# A nanobody on a GerMN domain: reading a proline-rich, acidic interface

## The target and its site

Our target is a GerMN domain-containing protein from the bacterium Actinomadura, and the chain shown here may be just one domain of it. Residues are counted straight along each chain, not by an antibody numbering scheme.

Target sequence: MTGRDELADREHPPNTLYLVREGRLVPVRRPGVEDDRLLVFRQLRSGPTEEERNRGMTSAVPEALKVGFDEAGVRVDASGERPLPRPALAQLACTVTTLPGVKGIEVADGTPDPPAYTCADFPDLR

The binder is a nanobody, a single antibody domain that reaches its target mainly through three loops, CDR1, CDR2 and CDR3.

Starting nanobody: QVQLQESGGGLVQAGGSLRLSCAASGTIFSNYNMGWYRQAPGKERELVAGITTLGGTYYADSVKSRFTISRDNAKNTVYLQMNSLKPEDTAVYYCAARYRTERGSYYWGQGTQVTVSS

Predicted structure:
């Protein structure tokens, strides 16, 4: 972060999030906002922009994804009847590495204890 | 081939406390989510508490605020601090380990008996 300006400087470091192209994770940049750690997940849920889609990018992250944040990292809960697909897990696990102090995700999907993933769990997609 | 050994069970009066320990071997402990389950006679085994490799903790509603799970990765050990014990907590307590990205595939300890008398 550069110096702060009381006049509401609207240029912040961009968010980096991961989409999928040709079966692999690719980083993309989106506008960032200081002190909103959940923005990047709303950007993921929105999926690729038209320009990104034209470049062949896709997303497996469902629009209805619920995300919480705690000391363990990011807890995700997909609404719906199915587990998150593996590309969605990879997108989420790798996107959270762009957040300070966050090492992985915990996925709540109706089981008594959640699986925990890190970006390193998806070498086949990187 | 994770091997788990529980200790710290015993007989305790209602309102008392116990601390269970579970030592793990045969694996890289920091890659395993750990948990405590319990089974009373004639009942199915149930989750008591869990702790993930990322530090997230989870508790059955019946034990929230009374029990605390923790882990010490340097000692390959998971703990269950049980306070304000009730006769309903009487059960065999099992340590469980699951590789952090798997679901439903547990390694189990042999169990340790906890008996809470009134």

The site has two characters. One is a loop running from the target's Pro112 through Asp113, Pro114, Pro115 and Ala116 to Tyr117, which offers mostly nonpolar surface. The other is acid: Glu106 on a strand, Asp113 in that loop, Asp121 on a helix, and Asp109 nearby.

The starting nanobody addresses both. In CDR1, Asn33 hydrogen-bonds to the backbone of the target's Pro114. In CDR2, Leu54 rests on Gly104, Ile105 and Ala116, while Thr52, Gly56 and Tyr58 all hydrogen-bond to Glu106. In CDR3, Arg98, Arg100 and Arg103 form salt bridges with Asp113, Asp121 and Asp109 respectively, Thr101 sits against Tyr117, and Tyr106 hydrogen-bonds to Asp113. Framework residue Leu47 touches Pro112.

Nothing here is measured: the structures are models, and each effect comes from comparing the interface scores a structure prediction model gives to two designs. Each variant is judged against the best design so far, which I call the parent.

## CDR2 and CDR3 beside Ala116 and Tyr117

We begin in CDR2, with Leu54 to Val. This substitution is expected to reduce affinity, so the starting design remains the parent. In the parent, Leu54 lies against the target's Gly104, Ile105 and Ala116. The variant's model is too uncertain to show what Val54 touches. Valine is also nonpolar but smaller, so a plausible reading is that it fills this patch less well.

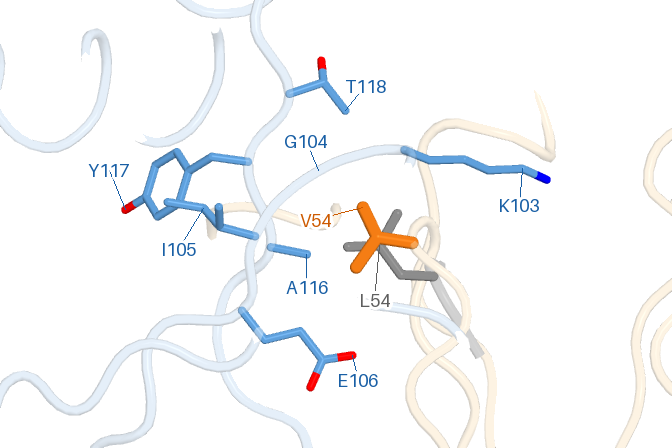
Close-up of Leu54 to Val, with the old side chain in gray, the new one in orange and target residues including Gly104, Ile105 and Ala116 in blue. The close-ups each come from a single predicted structure, whose polar contacts are dashed; the description keeps to bonds found in a majority of the models.

Now CDR3, and Thr101 to Ser. Predicted binding is weaker, and the parent stands. Thr101 sits against the ring of the target's Tyr117. Serine keeps the hydroxyl but drops a methyl group, so the likely loss is a little nonpolar contact with that ring. The variant's interface isn't modelled clearly enough to confirm it.

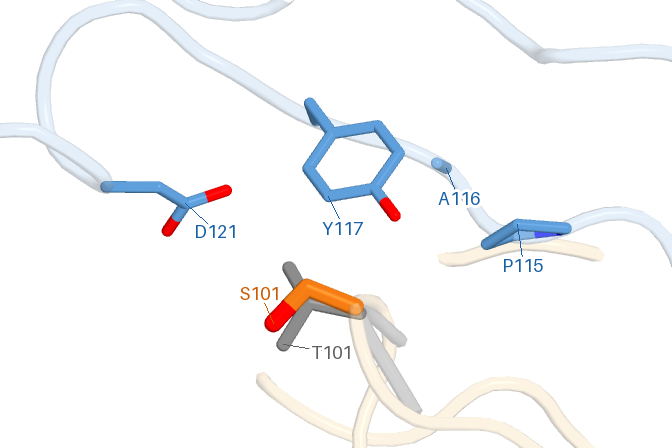
Close-up of Thr101 to Ser, with target residues Pro115, Ala116, Tyr117 and Asp121.

Back at position 54, the substitution is Leu54 to Pro. The predicted effect is negative, and we keep leucine. Proline is nonpolar too, but it is compact and stiffens the backbone, so it probably can't replace leucine's cover over Gly104, Ile105 and Ala116. Again, the model gives no dependable contacts for the new residue.

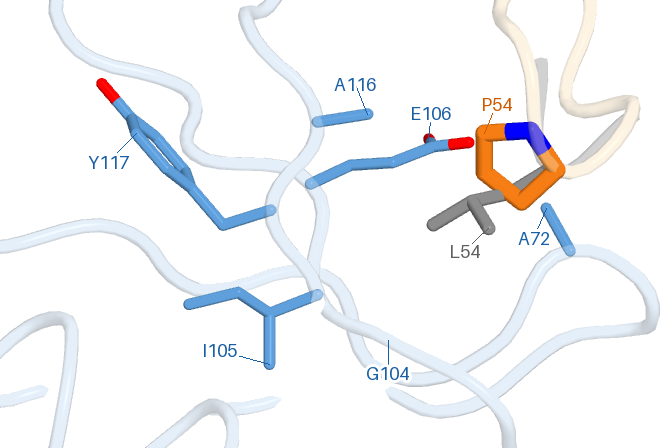
Close-up of Leu54 to Pro, the variant laid onto the earlier design's pose, with target residues including Gly104, Ile105 and Ala116.

## Aromatic and charged side chains around the acids

The next variant carries three substitutions together: Tyr58 to Leu in CDR2, with Arg103 to Lys and Tyr106 to Ile in CDR3. The combination is expected to reduce affinity, and none of it is carried forward. In the parent, Tyr58 hydrogen-bonds to the target's Glu106 and rests on Pro114, Arg103 pairs with Asp109 and touches Pro115, and Tyr106 hydrogen-bonds to Asp113. Lysine keeps the positive charge, whereas leucine and isoleucine can't make the side-chain hydrogen bonds that tyrosine can. That may be where the loss lies, but the new contacts are unresolved and the three changes can't be separated.

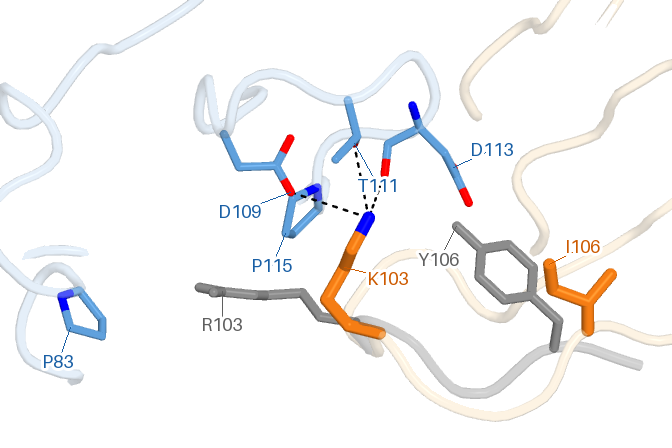
Close-up of Arg103 to Lys and Tyr106 to Ile, with target residues including Asp109, Asp113 and Pro115.

Position 54 comes up once more, as Leu54 to Arg. With acidic Glu106 close by, a positive charge might look attractive. Predicted binding is weaker, however, and Leu54 stays. Arginine gives up a compact nonpolar side chain for a long charged one, which probably suits the Gly104, Ile105 and Ala116 patch less well. Where the arginine goes is not clear from this model.

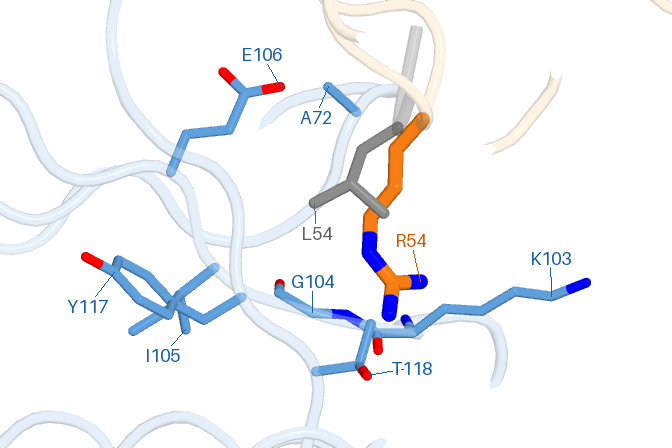
Close-up of Leu54 to Arg, the variant laid onto the earlier design's pose, with target residues including Gly104, Ile105 and Glu106.

In CDR3, we turn to Arg100 to Gln. The predicted effect is negative, and the parent is unchanged. Arg100 does two jobs: its side chain forms a salt bridge with the target's Asp121, and its backbone hydrogen-bonds with the backbone of Ala116. Glutamine is polar but uncharged, so it cannot form that salt bridge, which is the likeliest cost. Whether the backbone pairing survives can't be read from the variant's uncertain model.

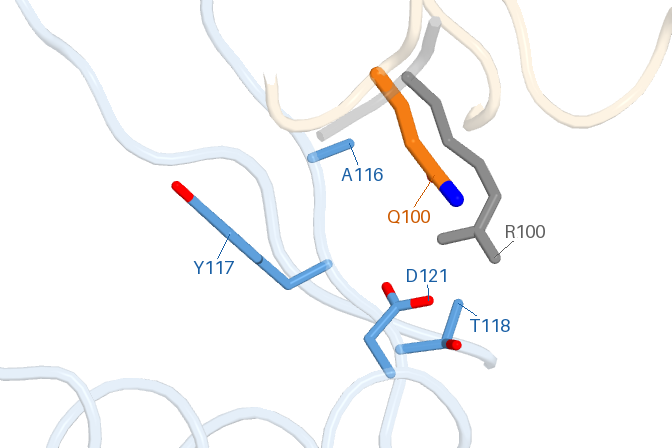
Close-up of Arg100 to Gln, with target residues Ala116, Tyr117, Thr118 and Asp121.

The following substitution is Leu54 to Gly. It is expected to reduce affinity, so leucine is retained. Glycine has no side chain beyond a hydrogen, and the simplest inference is that the nonpolar cover over Gly104, Ile105 and Ala116 goes missing. The new contacts themselves are not reliably modelled.

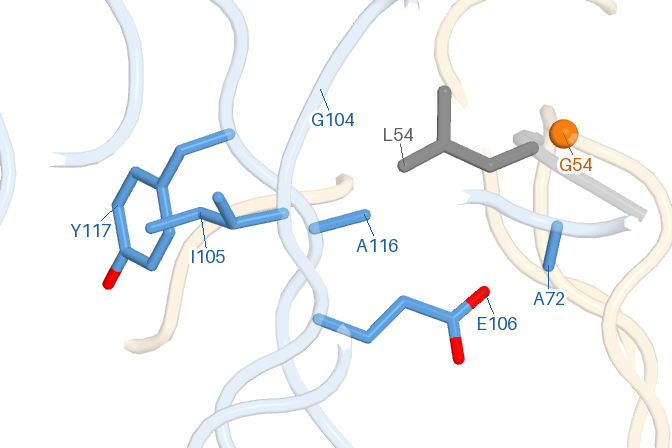
Close-up of Leu54 to Gly, the variant laid onto the earlier design's pose, with target residues including Gly104, Ile105 and Ala116.

Then comes Arg98 to Glu, also in CDR3. Predicted binding is weaker, and the arginine stays. In the parent, Arg98 forms a salt bridge with the target's Asp113. Glutamate reverses the charge, so attraction probably becomes repulsion. The model doesn't settle on a position for Glu98, but the charge argument is a simple one.

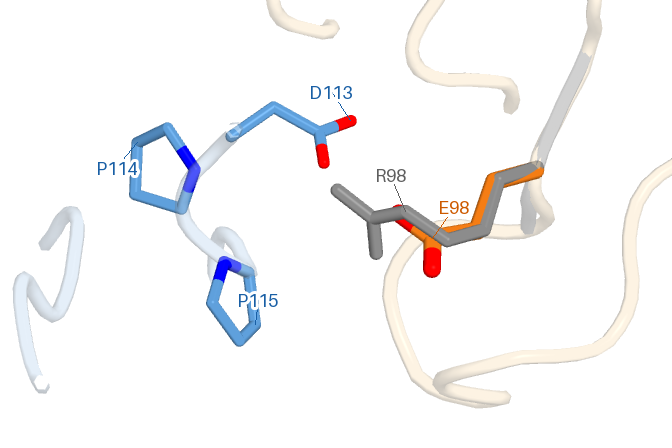
Close-up of Arg98 to Glu, the variant laid onto the earlier design's pose, with target residues Asp113, Pro114 and Pro115.

## CDR2 near Glu106 and Ala116

In CDR2 we meet Gly56 to Pro. The predicted effect is negative, and Gly56 remains. This residue works through its backbone, which hydrogen-bonds to the target's Glu106. Glycine is the most flexible residue and proline the most constrained, so the swap may well disturb that bond, though the variant's contacts can't be read with confidence.

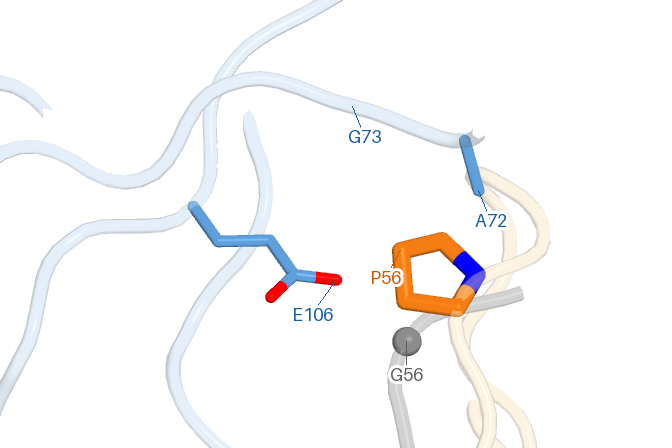
Close-up of Gly56 to Pro, with target residues Ala72, Gly73 and Glu106.

A few residues back in the same loop is Thr53 to Ser. It is expected to enhance affinity, so this variant becomes the parent and Ser53 is carried forward. The direct contacts don't explain why: both threonine and serine only graze the target's Ala116. The modelled differences lie elsewhere. Asn33 now hydrogen-bonds to Asp113 and rests against it, and Tyr58 also settles on Asp113 while losing its hydrogen bond to Glu106. These shifts accompany the gain, but they don't prove its cause.

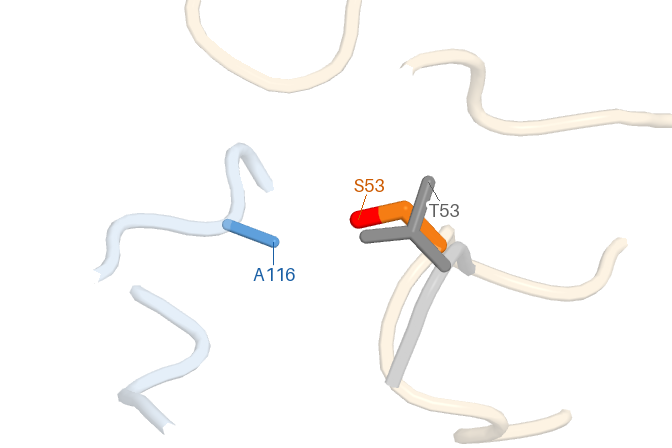
Close-up of Thr53 to Ser, with target residue Ala116.

## CDR1 against Asp113 and Pro114

From that parent, three substitutions arrive together: Asn33 to Tyr in CDR1, Thr52 to Lys in CDR2 and Ser105 to Asn in CDR3. Predicted binding is stronger, and all three are carried forward. Tyr33 rests on the target's Asp113 and Pro114 and keeps the side-chain hydrogen bond to the backbone of Pro114, though the one to Asp113 is gone. Lys52 replaces threonine's hydrogen bond to Glu106 with a salt bridge, a natural match of opposite charges. Residue 105 has no steady contact with the target before or after. Arg98 also gains a hydrogen bond to the backbone of Pro114, while Leu54 loses Ile105 and Tyr58 moves off Asp113. The new salt bridge is an appealing explanation, but no single substitution can claim the gain.

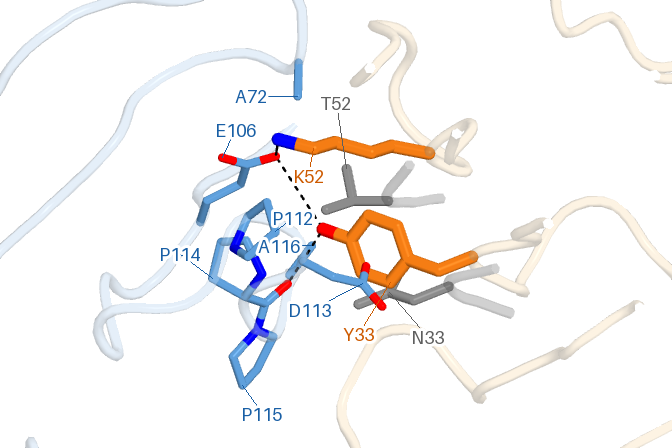
Close-up of Asn33 to Tyr and Thr52 to Lys, with target residues including Glu106, Asp113 and Pro114.

The next substitution tests the new residue itself: Tyr33 to Phe. It is expected to enhance affinity, and Phe33 joins the parent. The change removes just a hydroxyl, and with it go the hydrogen bond to the backbone of Pro114 and the contact with Pro114, leaving the ring against Asp113. On contacts alone we might expect a loss. Perhaps a nonpolar side chain simply sits better here, but the modelled contacts don't show why.

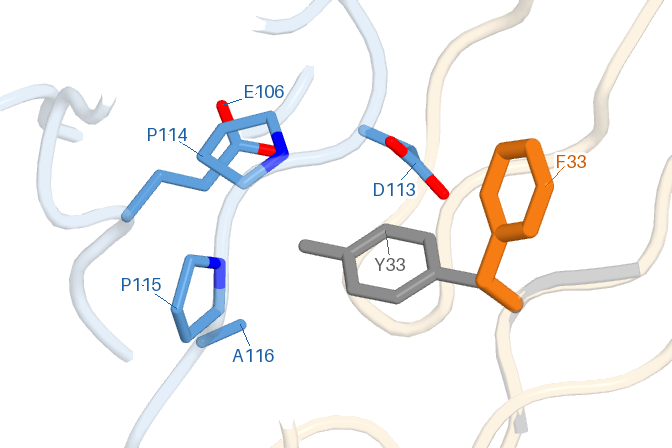
Close-up of Tyr33 to Phe, with target residues including Asp113, Pro114 and Pro115.

Staying in CDR1, we try Phe33 to Val. Predicted affinity is essentially unchanged, so phenylalanine stays in the parent. Valine is much smaller and only brushes Asp113. Tyr58 gains a hydrogen bond to Asp113 and rests on it, while Leu47 leaves Pro112 and Arg98 loses its hydrogen bond to the backbone of Pro114. These gains and losses may roughly balance. An aromatic ring, then, is not clearly essential at this position.

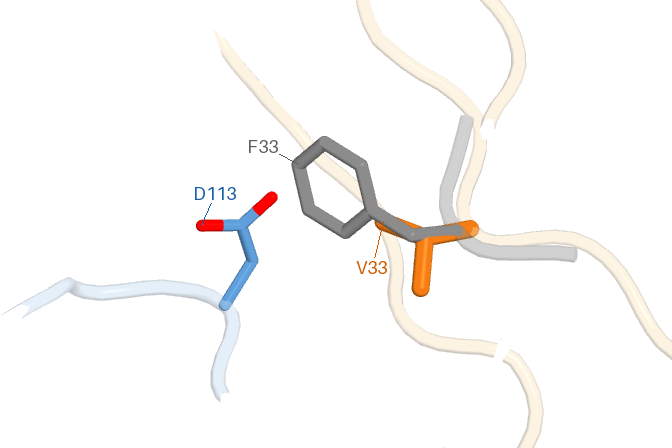
Close-up of Phe33 to Val, with target residue Asp113.

## CDR2 and CDR3 across the acids and prolines

Another triple variant follows: Leu54 to Arg and Tyr58 to Phe in CDR2, with Tyr106 to Leu in CDR3. The predicted effect is strongly negative, and the parent is kept whole. This time the contacts are visible. Arg54 leaves Gly104 and Ala116, forms a salt bridge with the target's Glu106 and hydrogen-bonds to the backbone of Ala72. Phe58 still rests on Pro112, as Tyr58 does. Leu106 loses the hydrogen bond to Asp113, and Leu47 no longer touches Pro112. Lys52 already pairs with Glu106, so a second positive charge there may add little. The three changes share the blame, although arginine at 54 is also unfavorable when tried alone in the earlier parent.

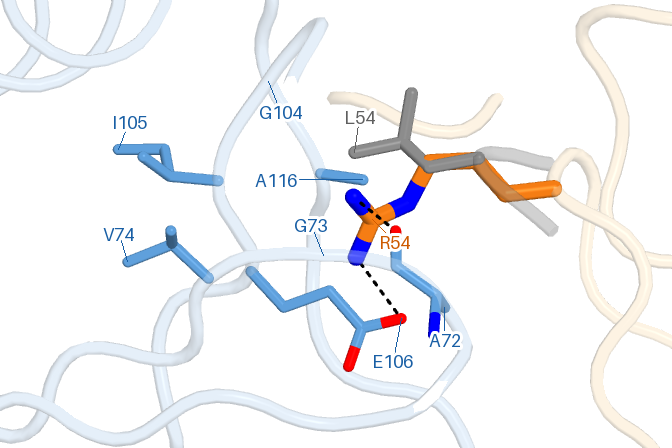
Close-up of Leu54 to Arg, with target residues including Ala72, Gly104, Glu106 and Ala116.

In CDR3, consider Arg103 to Pro. No real change in affinity is predicted, and Arg103 stays. In the current parent, this arginine rests on the target's Pro115 and is no longer modelled in a salt bridge with Asp109. Proline makes the same contact with Pro115, which probably explains the even result: the charge seems to contribute little here.

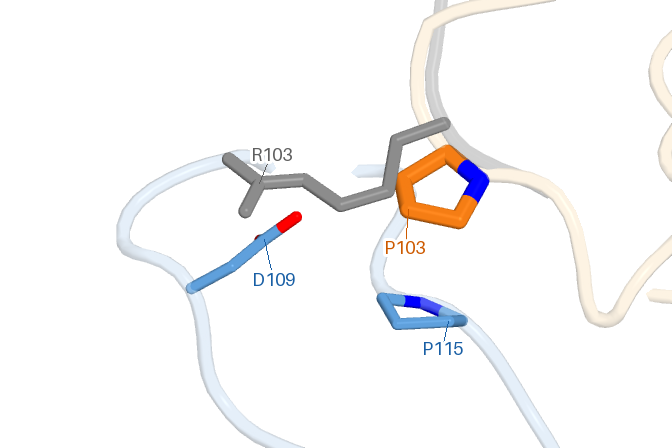
Close-up of Arg103 to Pro, with target residues Asp109 and Pro115.

And at position 54, Leu54 to Tyr. This substitution is expected to reduce affinity by a wide margin, and leucine stays. Tyr54 gives up Gly104 and Ala116 and rests on Thr118 instead. The larger aromatic side chain probably does not fit where leucine does.

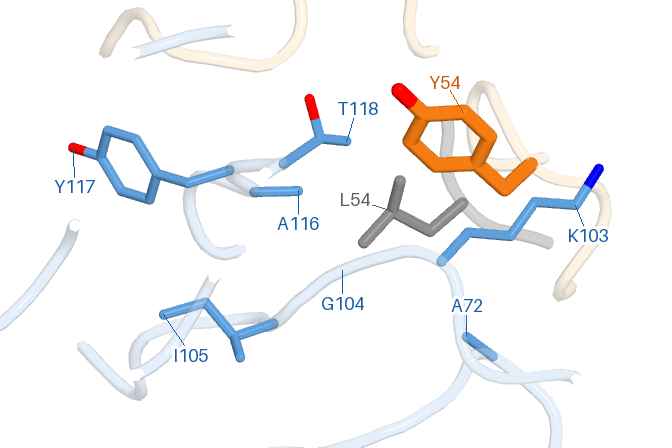
Close-up of Leu54 to Tyr, with target residues including Gly104, Ala116 and Thr118.

## The assembled interface

The best design is therefore the parent that carries Phe33, Lys52, Ser53 and Asn105. Its predicted binding is far stronger than the starting design's, and its modelled interface is moderately confident.

Best design: QVQLQESGGGLVQAGGSLRLSCAASGTIFSNYFMGWYRQAPGKERELVAGIKSLGGTYYADSVKSRFTISRDNAKNTVYLQMNSLKPEDTAVYYCAARYRTERGNYYWGQGTQVTVSS

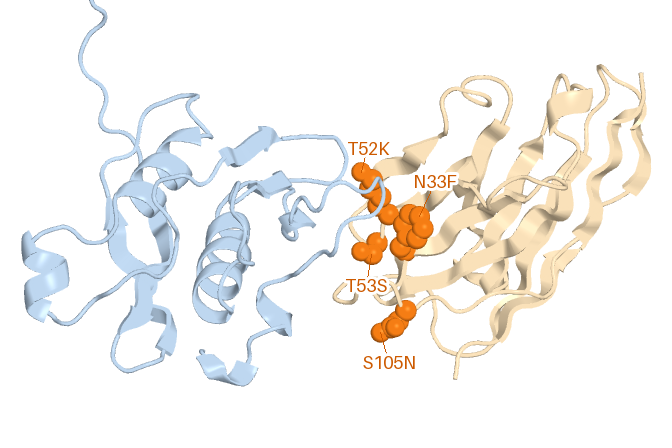
The whole final complex, with the target in pale blue, the binder in pale orange and the side chains that differ from the start as orange spheres.

## What this target wants from a binder

The predictions favor a binder that puts positive charge opposite the target's acids and a well-sized nonpolar residue on the patch between them.

Position 54 gives the clearest lesson. Leucine rests on Gly104 and Ala116, and valine, proline, glycine, arginine and tyrosine are all predicted to be worse. The site seems to want a nonpolar side chain of leucine's size, not something smaller, charged or aromatic, even with Glu106 within reach.

The charges in CDR3 come next. Arg98 pairs with Asp113 and Arg100 with Asp121, and the predictions favor keeping both; a negative charge at 98 is best avoided. Lys52, facing Glu106, fits the same pattern, but it arrived with two other changes, so its own share is unknown. Positive charge is not useful everywhere: at 103, proline does as well as arginine in the later parent, apparently because contact with Pro115 is what remains.

At position 33, phenylalanine is favored over tyrosine, and valine comes out about even with phenylalanine. A nonpolar residue looks sufficient there, and a hydrogen bond to Pro114 looks dispensable.

Smaller points rest on single tests. Threonine at 101 is favored over serine beside Tyr117, and glycine at 56 over proline, where the backbone meets Glu106. Serine at 53 is favored over threonine for reasons the contacts don't reveal. Tyr58 and Tyr106 were changed only alongside other residues, so keeping them, and Tyr106's hydrogen bond to Asp113 in particular, is a cautious choice and not a demonstrated need. Asn105 makes no steady contact, and nothing can be credited to it.

All of this describes what the models prefer. Whether any of these nanobodies binds the real protein is still an open question.